A binder for this site has to cover a long, greasy surface ringed with charges. The target, the Sec-independent protein translocase protein TatA from Gemmatimonadota (possibly just one domain of it), presents helices rich in leucine and alanine, bordered by arginines and glutamates. The starting design meets them with a two-helix minibinder of 71 residues. Every structure and outcome below is a computed prediction, with no experiment behind it.

The target sequence: MASDAAESPAVPPPLPSELQGWNRLERAARAAAIALHEWRRRATEAENEVQRLRGELEQVNALGSLPSVQSGDEIRRLRAENAVLTSRATEARQRISGLLARLAVLENRP

The starting binder: MDNKEIEKLLDEMDKIIDKLEEIVEILQAQSKKESDPEGKKKLDKSIKAIKALLKKMKDELEYILDVMDND

Here is the predicted structure of the unmutated complex.
């Protein structure tokens, strides 16, 4: 059974606890920003590797050599990684934009 | 930081904003009804402090979006 405290007493609740909570979340948010940037970097790196592998396969085909199954599997793996990382970044961006919209409404209340 | 940790962070931010929405609504309603100038001054001071926190939160979220969009 979870305890819940009403947020509507006659005396306003103390502000410092909310500020202390945000200070902790601010540090975590900056760590998340680094992680989200790394997701974007890894997706770009995976796409660059796909383009490199495609170039190698074109050279093999031009020389009449048999294409490697390992190169096809690696391209599929890299594309799957790119799709996952791109989807994660897109979802996080959409959530952050929604949080910003909620904060803007609160900030603009008279 | 993996995807689950980022989702948990965003969930915690949602919950903090939920509480701030409730507190601001209560304080603004009380400030409109308050006839004692000393009590109204205290309520308005609390609202102002909450709005300063909201700006700090907004600035941080804008920073995260900027980092995500940079090359």
């Amino acid at each position: 059974m979870a305890s819940d405290a009403a947020e509507s007493p006659a005396v306003p609740p103390p502000l410092p606890s909310e500020l202390q909570g945000w200070n902790r979340l601010e540090r975590a948010a900056r760590a998340a920003a680094i992680a989200l940037h790394e997701w974007r970097r890894r997706a770009t790196e995976a796409e660059n590797e796909v383009q490199r592998l495609r170039g190698e396969l074109e050279q093999v085909n031009a020389l009449g050599s048999l294409p490697s199954v390992q190169s096809g599997d690696e391209i599929r793996r890299l594309r799957a990684e790119n799709a996952v990382l791109t989807s994660r970044a897109t979802e996080a961006r959409q959530r952050i934009s929604g949080l910003l919209a909620r904060l803007a409404v609160l900030e603009n209340r008279p | 930081m993996d995807n689950k940790e980022i989702e948990k962070l965003l969930d915690e931010m949602d919950k903090i904003i939920d509480k701030l929405e409730e507190i601001v609504e209560i304080l603004q309603a009380q400030s409109k009804k308050e006839s004692d100038p000393e009590g109204k001054k205290k309520l308005d001071k609390s609202i102002k402090a909450i709005k300063a926190l909201l700006k700090k939160m907004k600035d941080e979220l804008e920073y995260i979006l900027d980092v995500m969009d940079n090359d």

Each round makes substitutions in the incumbent, the best design so far, and is judged against it.

Problem: What does L20P+K56Q do to the starting design?

Solution: It is predicted to impair binding. Binder L20 only grazes the target, while K56 rests against target W22; after the substitutions, no reliable bound arrangement emerges. Proline in mid-helix probably disrupts the binder's first helix, though its effect cannot be separated from the glutamine's. The starting design stays.

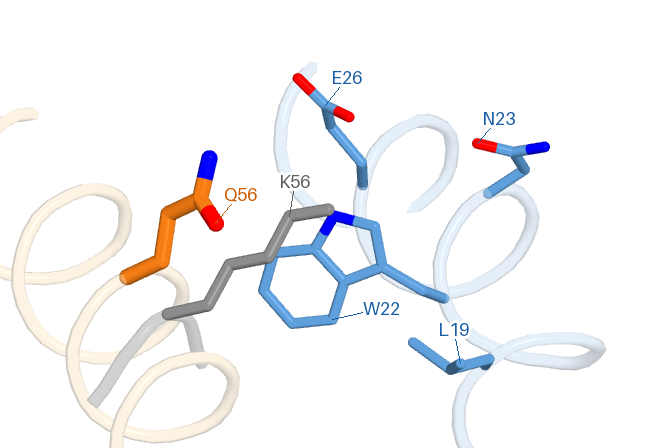
K56Q near target L19, W22, N23 and E26, with the old side chain gray, the new one orange and target residues blue. Only one of the repeated predictions is pictured each time, with dashes for its possible hydrogen bonds; some don't hold up in repeat predictions, and the text doesn't count them.

Problem: How does E62R+L65H, in the second helix, fare?

Solution: This is a poorer predicted binder, and it is dropped. Histidine keeps the leucine's contacts with target R93, I96 and L100 and adds S97, while arginine at 62 largely lets go of target L100. A polar ring may suit this oily patch less well than leucine does.

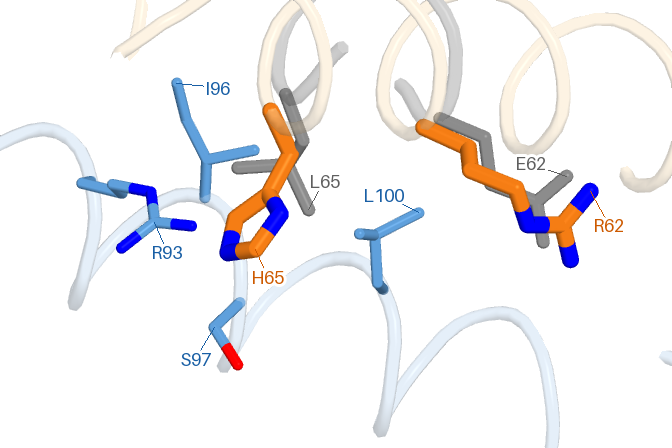
L65H and E62R beside target R93, I96, S97 and L100.

Problem: What comes of introducing isoleucines with D2I+Y63I?

Solution: The pair is predicted to impair binding, so the incumbent stands. Position 2, in the binder's opening loop, still only brushes the target. Position 63 gives up the tyrosine's packing against target R30, and the binder shifts. Neither isoleucine appears to find a surface to cover.

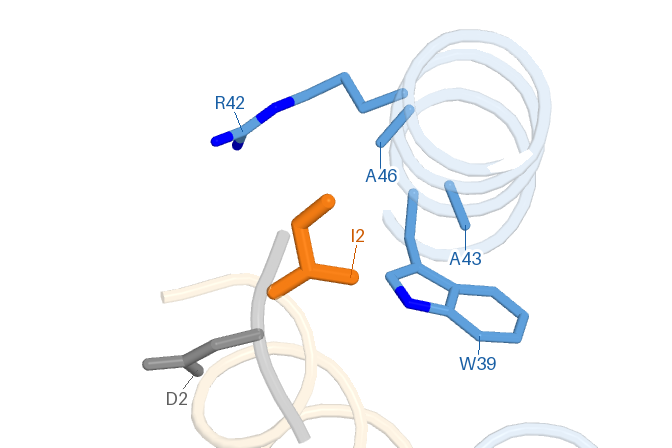
D2I with target W39, R42, A43 and A46, the old binder overlaid on the new pose.

Problem: What if nonpolar residues turn polar, as in M1R+I64T?

Solution: The result is a poorer predicted binder and is set aside. M1 lies against target A31 and A32, whereas arginine ends up near the like charge of target R42. I64 covers target A29 and A33, whereas threonine makes only glancing contact. The binder shifts, plausibly because both ends lose nonpolar packing.

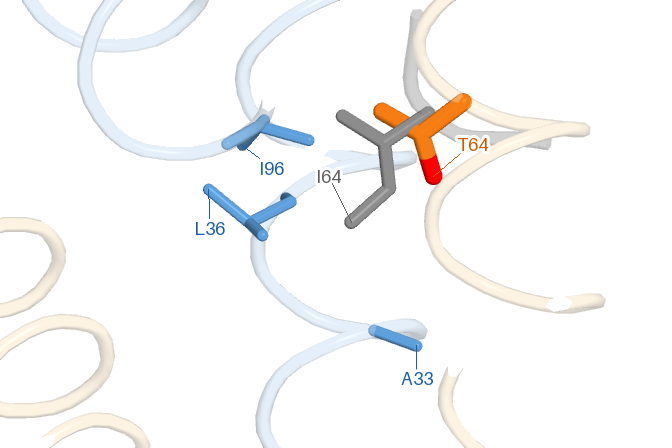
I64T with target A33, L36 and I96, the old binder superimposed on the new pose.

Problem: And the opposite move, Q28L+E60M?

Solution: It gives a better predicted binder, which becomes the incumbent. Binder E60 forms a salt bridge with target R30 but also sits close to the negative E26. Methionine sheds both charge interactions and lies across target W22, L25, E26 and A29. At 28, a hydrogen bond to the backbone of target P110 gives way to packing against R109. A neutral, flexible chain seems well suited to the patch around W22, but either substitution could contribute.

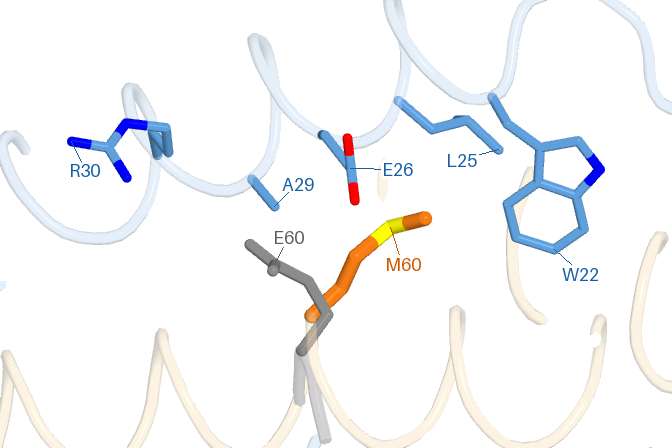
E60M among target W22, L25, E26, A29 and R30.

Problem: Where does L53K+D71N lead?

Solution: It is predicted to improve binding, and both substitutions carry forward. Binder L53 touches target L19 and W22. Lysine keeps the W22 contact and adds a salt bridge to target E18, as its hydrocarbon stem and charged tip allow. The binder's terminal residue 71 hardly engages before or after, making lysine the likelier contributor.

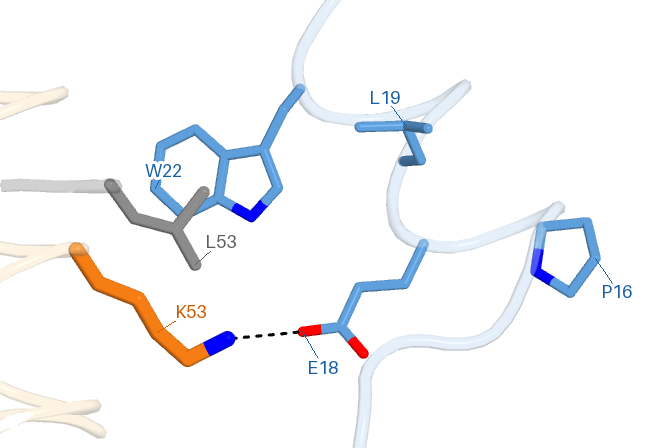
L53K alongside target P16, E18, L19 and W22.

Problem: What happens when M13A+M68L replaces a pair of methionines?

Solution: The variant is a poorer predicted binder and is not kept. Leucine preserves the contacts of M68 and adds target A92, while position 13 touches the target only lightly either way. Elsewhere, binder M1 leaves target A31 and A32, and K53 loses its salt bridge. Shrinking residue 13 may loosen the interface indirectly.

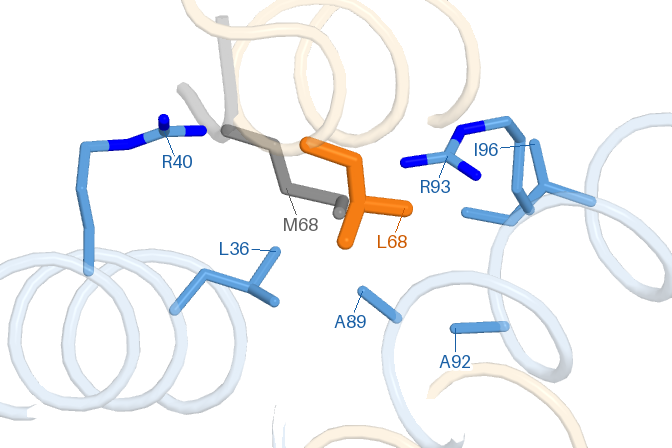
M68L surrounded by target L36, R40, A89, A92, R93 and I96.

Problem: How does I16R+L65I compare with the incumbent?

Solution: It is a better predicted binder and takes over. Arginine retains the isoleucine's contact with target L25, although it brings a positive charge near target R24. Residue 65 meets target R93 and I96 as before. Binder M13 gains packing against target L25, and M68 against target R40, but the contacts at the substituted positions do not explain the gain.

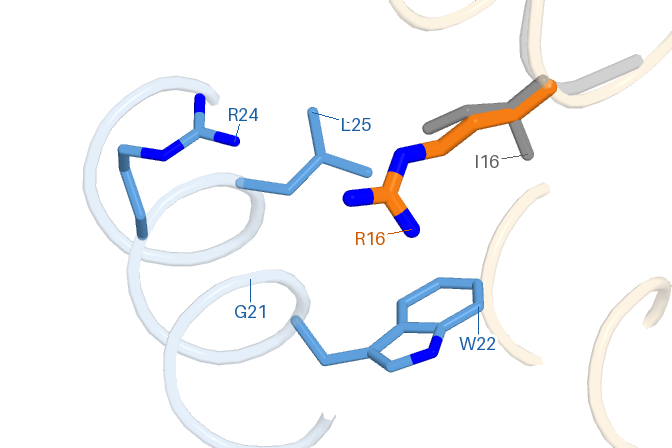
I16R next to target G21, W22, R24 and L25.

Problem: What is the effect of I6V+D69E?

Solution: Predicted binding is about the same, so the incumbent remains. Valine still reaches target A32 and W39 but no longer L36. Glutamate keeps the aspartate's salt bridge to target R93 and loses the one to R40. Those losses appear tolerable in this combination.

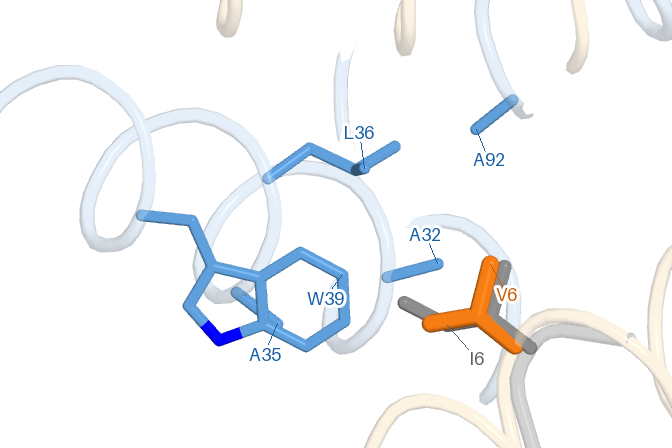
I6V facing target A32, A35, L36, W39 and A92.

Problem: What about D2N+I65V?

Solution: Predicted binding is essentially unchanged, and neither substitution is adopted. Binder residue 2 still just skims target W39, and valine meets target R93 and I96 as isoleucine does. Position 65 seems to accept aliphatic side chains of differing size.

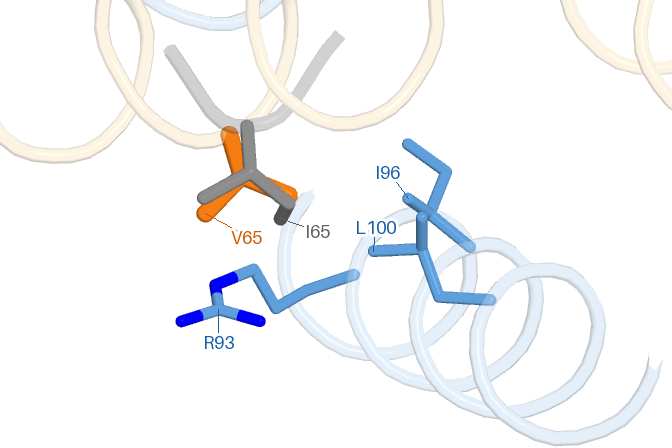
I65V against target R93, I96 and L100.

Problem: What do aromatic rings bring in M1F+I17F?

Solution: They are predicted to impair binding severely and are discarded. Both keep the old contacts, with F1 adding target A35 and F17 adding target W22 to L99, R102 and L103. The contacts alone do not account for the drop; rigid rings may be harder to accommodate than the chains they replace.

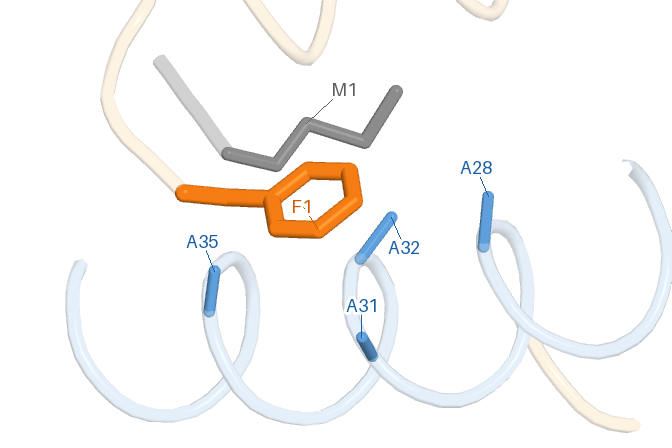
M1F over target A28, A31, A32 and A35.

Problem: How does the design respond to M60Q+D69E?

Solution: It becomes a far poorer predicted binder, so the incumbent holds. Glutamine hydrogen-bonds to target W22 and still touches E26, but gives up the methionine's packing on L25 and A29. D69E again loses the bridge to target R40. Since D69E is tolerated alongside I6V, suspicion falls mainly on the lost nonpolar coverage at 60.

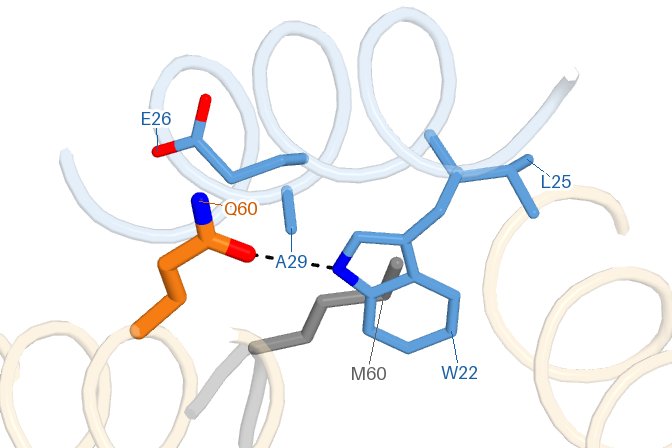
M60Q with target W22, L25, E26 and A29.

Problem: What follows from I17Q+M68W?

Solution: This pair is predicted to impair binding and is left behind. Glutamine keeps the isoleucine's neighbours and adds a hydrogen bond to the backbone of target L99, while tryptophan reproduces the methionine's contacts. However, binder V24 loses target L106, and D69 loses its bridge to target R40. An amide among leucines, extra bulk at 68, or both may be responsible.

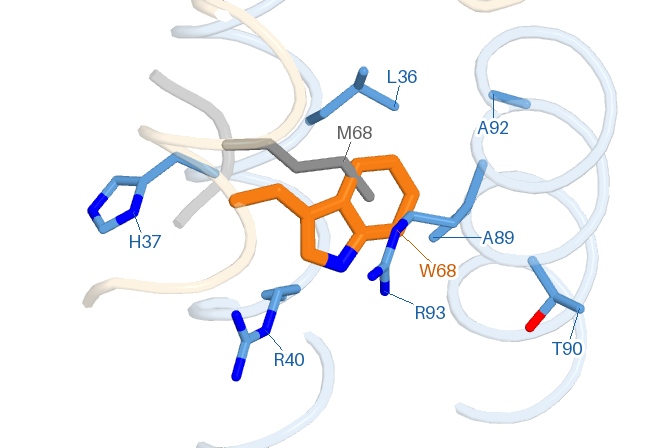
M68W amid target L36, H37, R40, A89 and R93.

Problem: How do the tryptophans of I6W+L54W perform?

Solution: They make a much poorer predicted binder, and the incumbent stays. W6 extends the isoleucine's reach to target A92 and I96, and W54 touches target L103 as well as L106. Meanwhile binder I17, V24 and M68 lose packing on target L99, L106 and R40, respectively. The large rings may prop the helices away from the target.

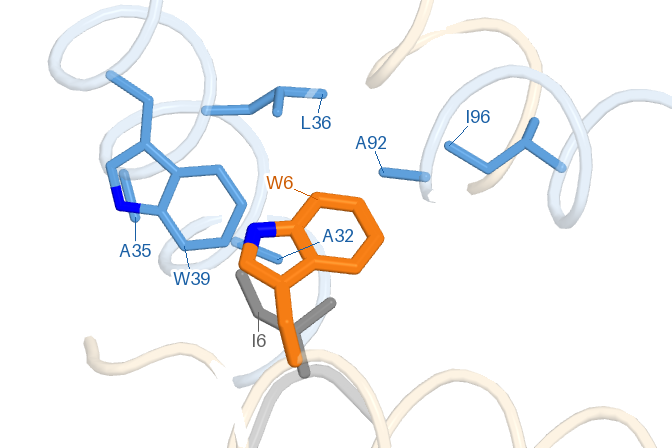
I6W among target A32, A35, L36, W39, A92 and I96.

Problem: What does L54F+K58P do in the second helix?

Solution: It is predicted to impair binding greatly and is rejected. The binder adopts a different pose: residue 54 moves from target L106 to L25, and residue 58 trades its salt bridge with target E107 for contact with I96 and L100. Proline cannot donate a backbone hydrogen bond, so a distorted helix is a plausible cause, though the phenylalanine may share the blame.

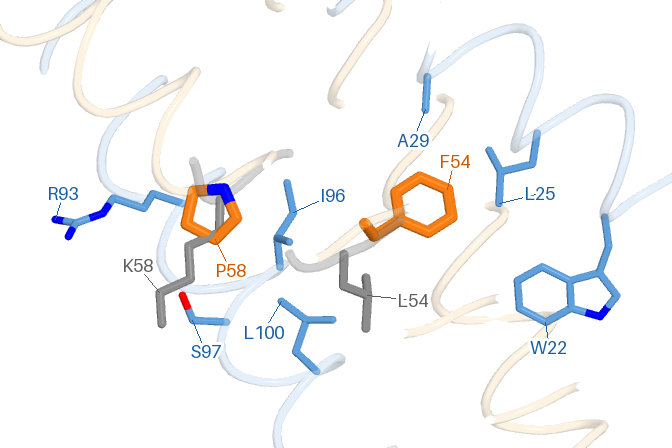
L54F and K58P with target W22, L25, I96 and L100, the old binder overlaid on the new pose.

Problem: What do the branched side chains of L10I+E62V change?

Solution: Predicted binding stays roughly level, and the incumbent is retained. Isoleucine keeps the leucine's contacts with target R95 and I96 and adds A92. Valine mostly withdraws from target L100, suggesting that the packing of binder E62 there is dispensable.

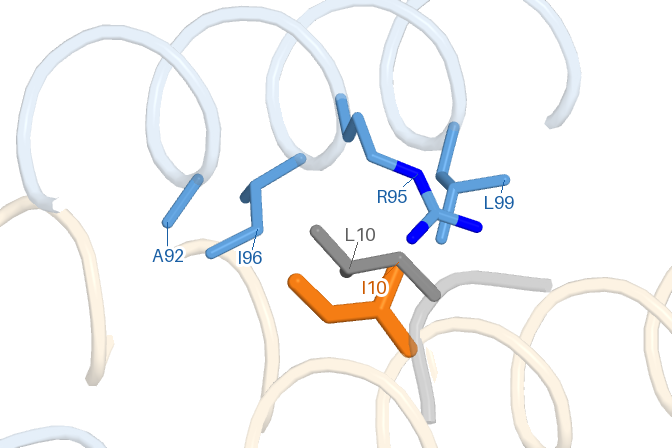
L10I beside target A92, R95, I96 and L99.

Problem: What happens with D14K+K58R, which includes a charge reversal?

Solution: It is a comparable predicted binder and does not displace the incumbent. At 14, a salt bridge to target R102 becomes a meeting of like charges. Arginine at 58 keeps the bridge to target E107 and adds packing against L100, L103 and E107. A loss and a gain may cancel, or both may be small.

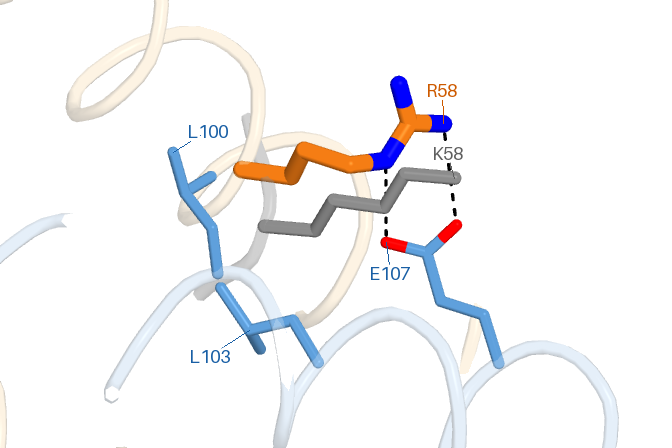
K58R near target L100, L103 and E107.

Problem: How does Y63P+V67L turn out?

Solution: It is predicted to impair binding, leaving the incumbent in place. Proline abandons the tyrosine's contacts with target R30 and A33, and leucine retains target H37 but not the valine's contact with A33. Binder D69 also loses its bridge to target R40. Lost packing and a disturbed helix could both contribute.

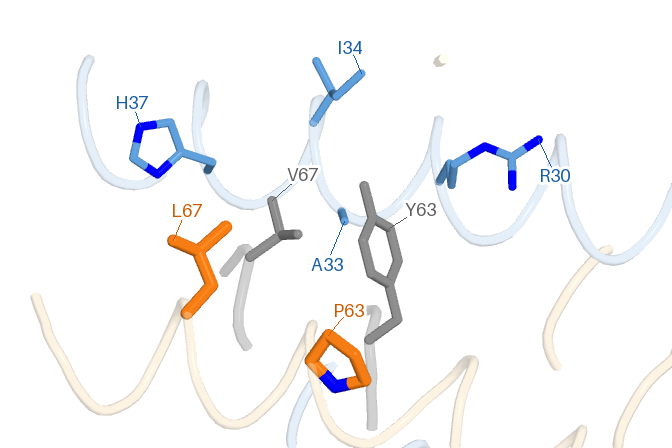
V67L and Y63P opposite target R30, A33, I34 and H37.

The best design overall carries Q28L+E60M, L53K+D71N and I16R+L65I. It is a far better predicted binder than the start, with a confidently modelled interface.

Its sequence: MDNKEIEKLLDEMDKRIDKLEEIVEILLAQSKKESDPEGKKKLDKSIKAIKAKLKKMKDMLEYIIDVMDNN

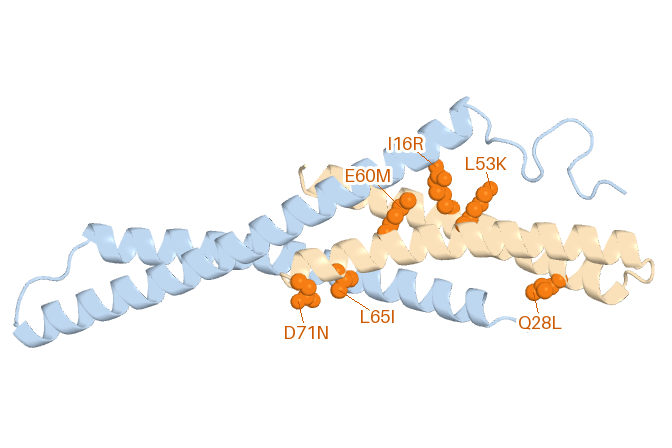
The whole final complex, with the target pale blue, the binder pale orange and side chains that differ from the start as orange spheres.

The predictions favor a continuous stripe of moderately sized nonpolar side chains. On the binder's first helix, I6, L9, L10 and I17 cover a track from target W39 to L103. On the second, L54, M57, M60, L61, I64, I65 and M68 run from target L106 and W22 back to L36. Designs with methionine at 60 fare better than those with glutamate or glutamine, and position 65 accepts isoleucine or valine.

Around that stripe, the favored design mostly pairs opposite charges: binder K53 with target E18, K58 with target E107, and the acidic D11, E12, D14, D18, E21, E25 and D69 with the target's arginines. Some of this rim appears forgiving, since like charges near binder positions 14 and 16 are tolerated in the combinations tried.

Because substitutions come in pairs, lessons about single positions remain inferences. With that caution, the predictions argue against prolines within the helices, polar replacements at binder positions 17, 60, 64 and 65, and bulky aromatics at 1, 6, 17, 54 and 68, even where a ring touches more of the target.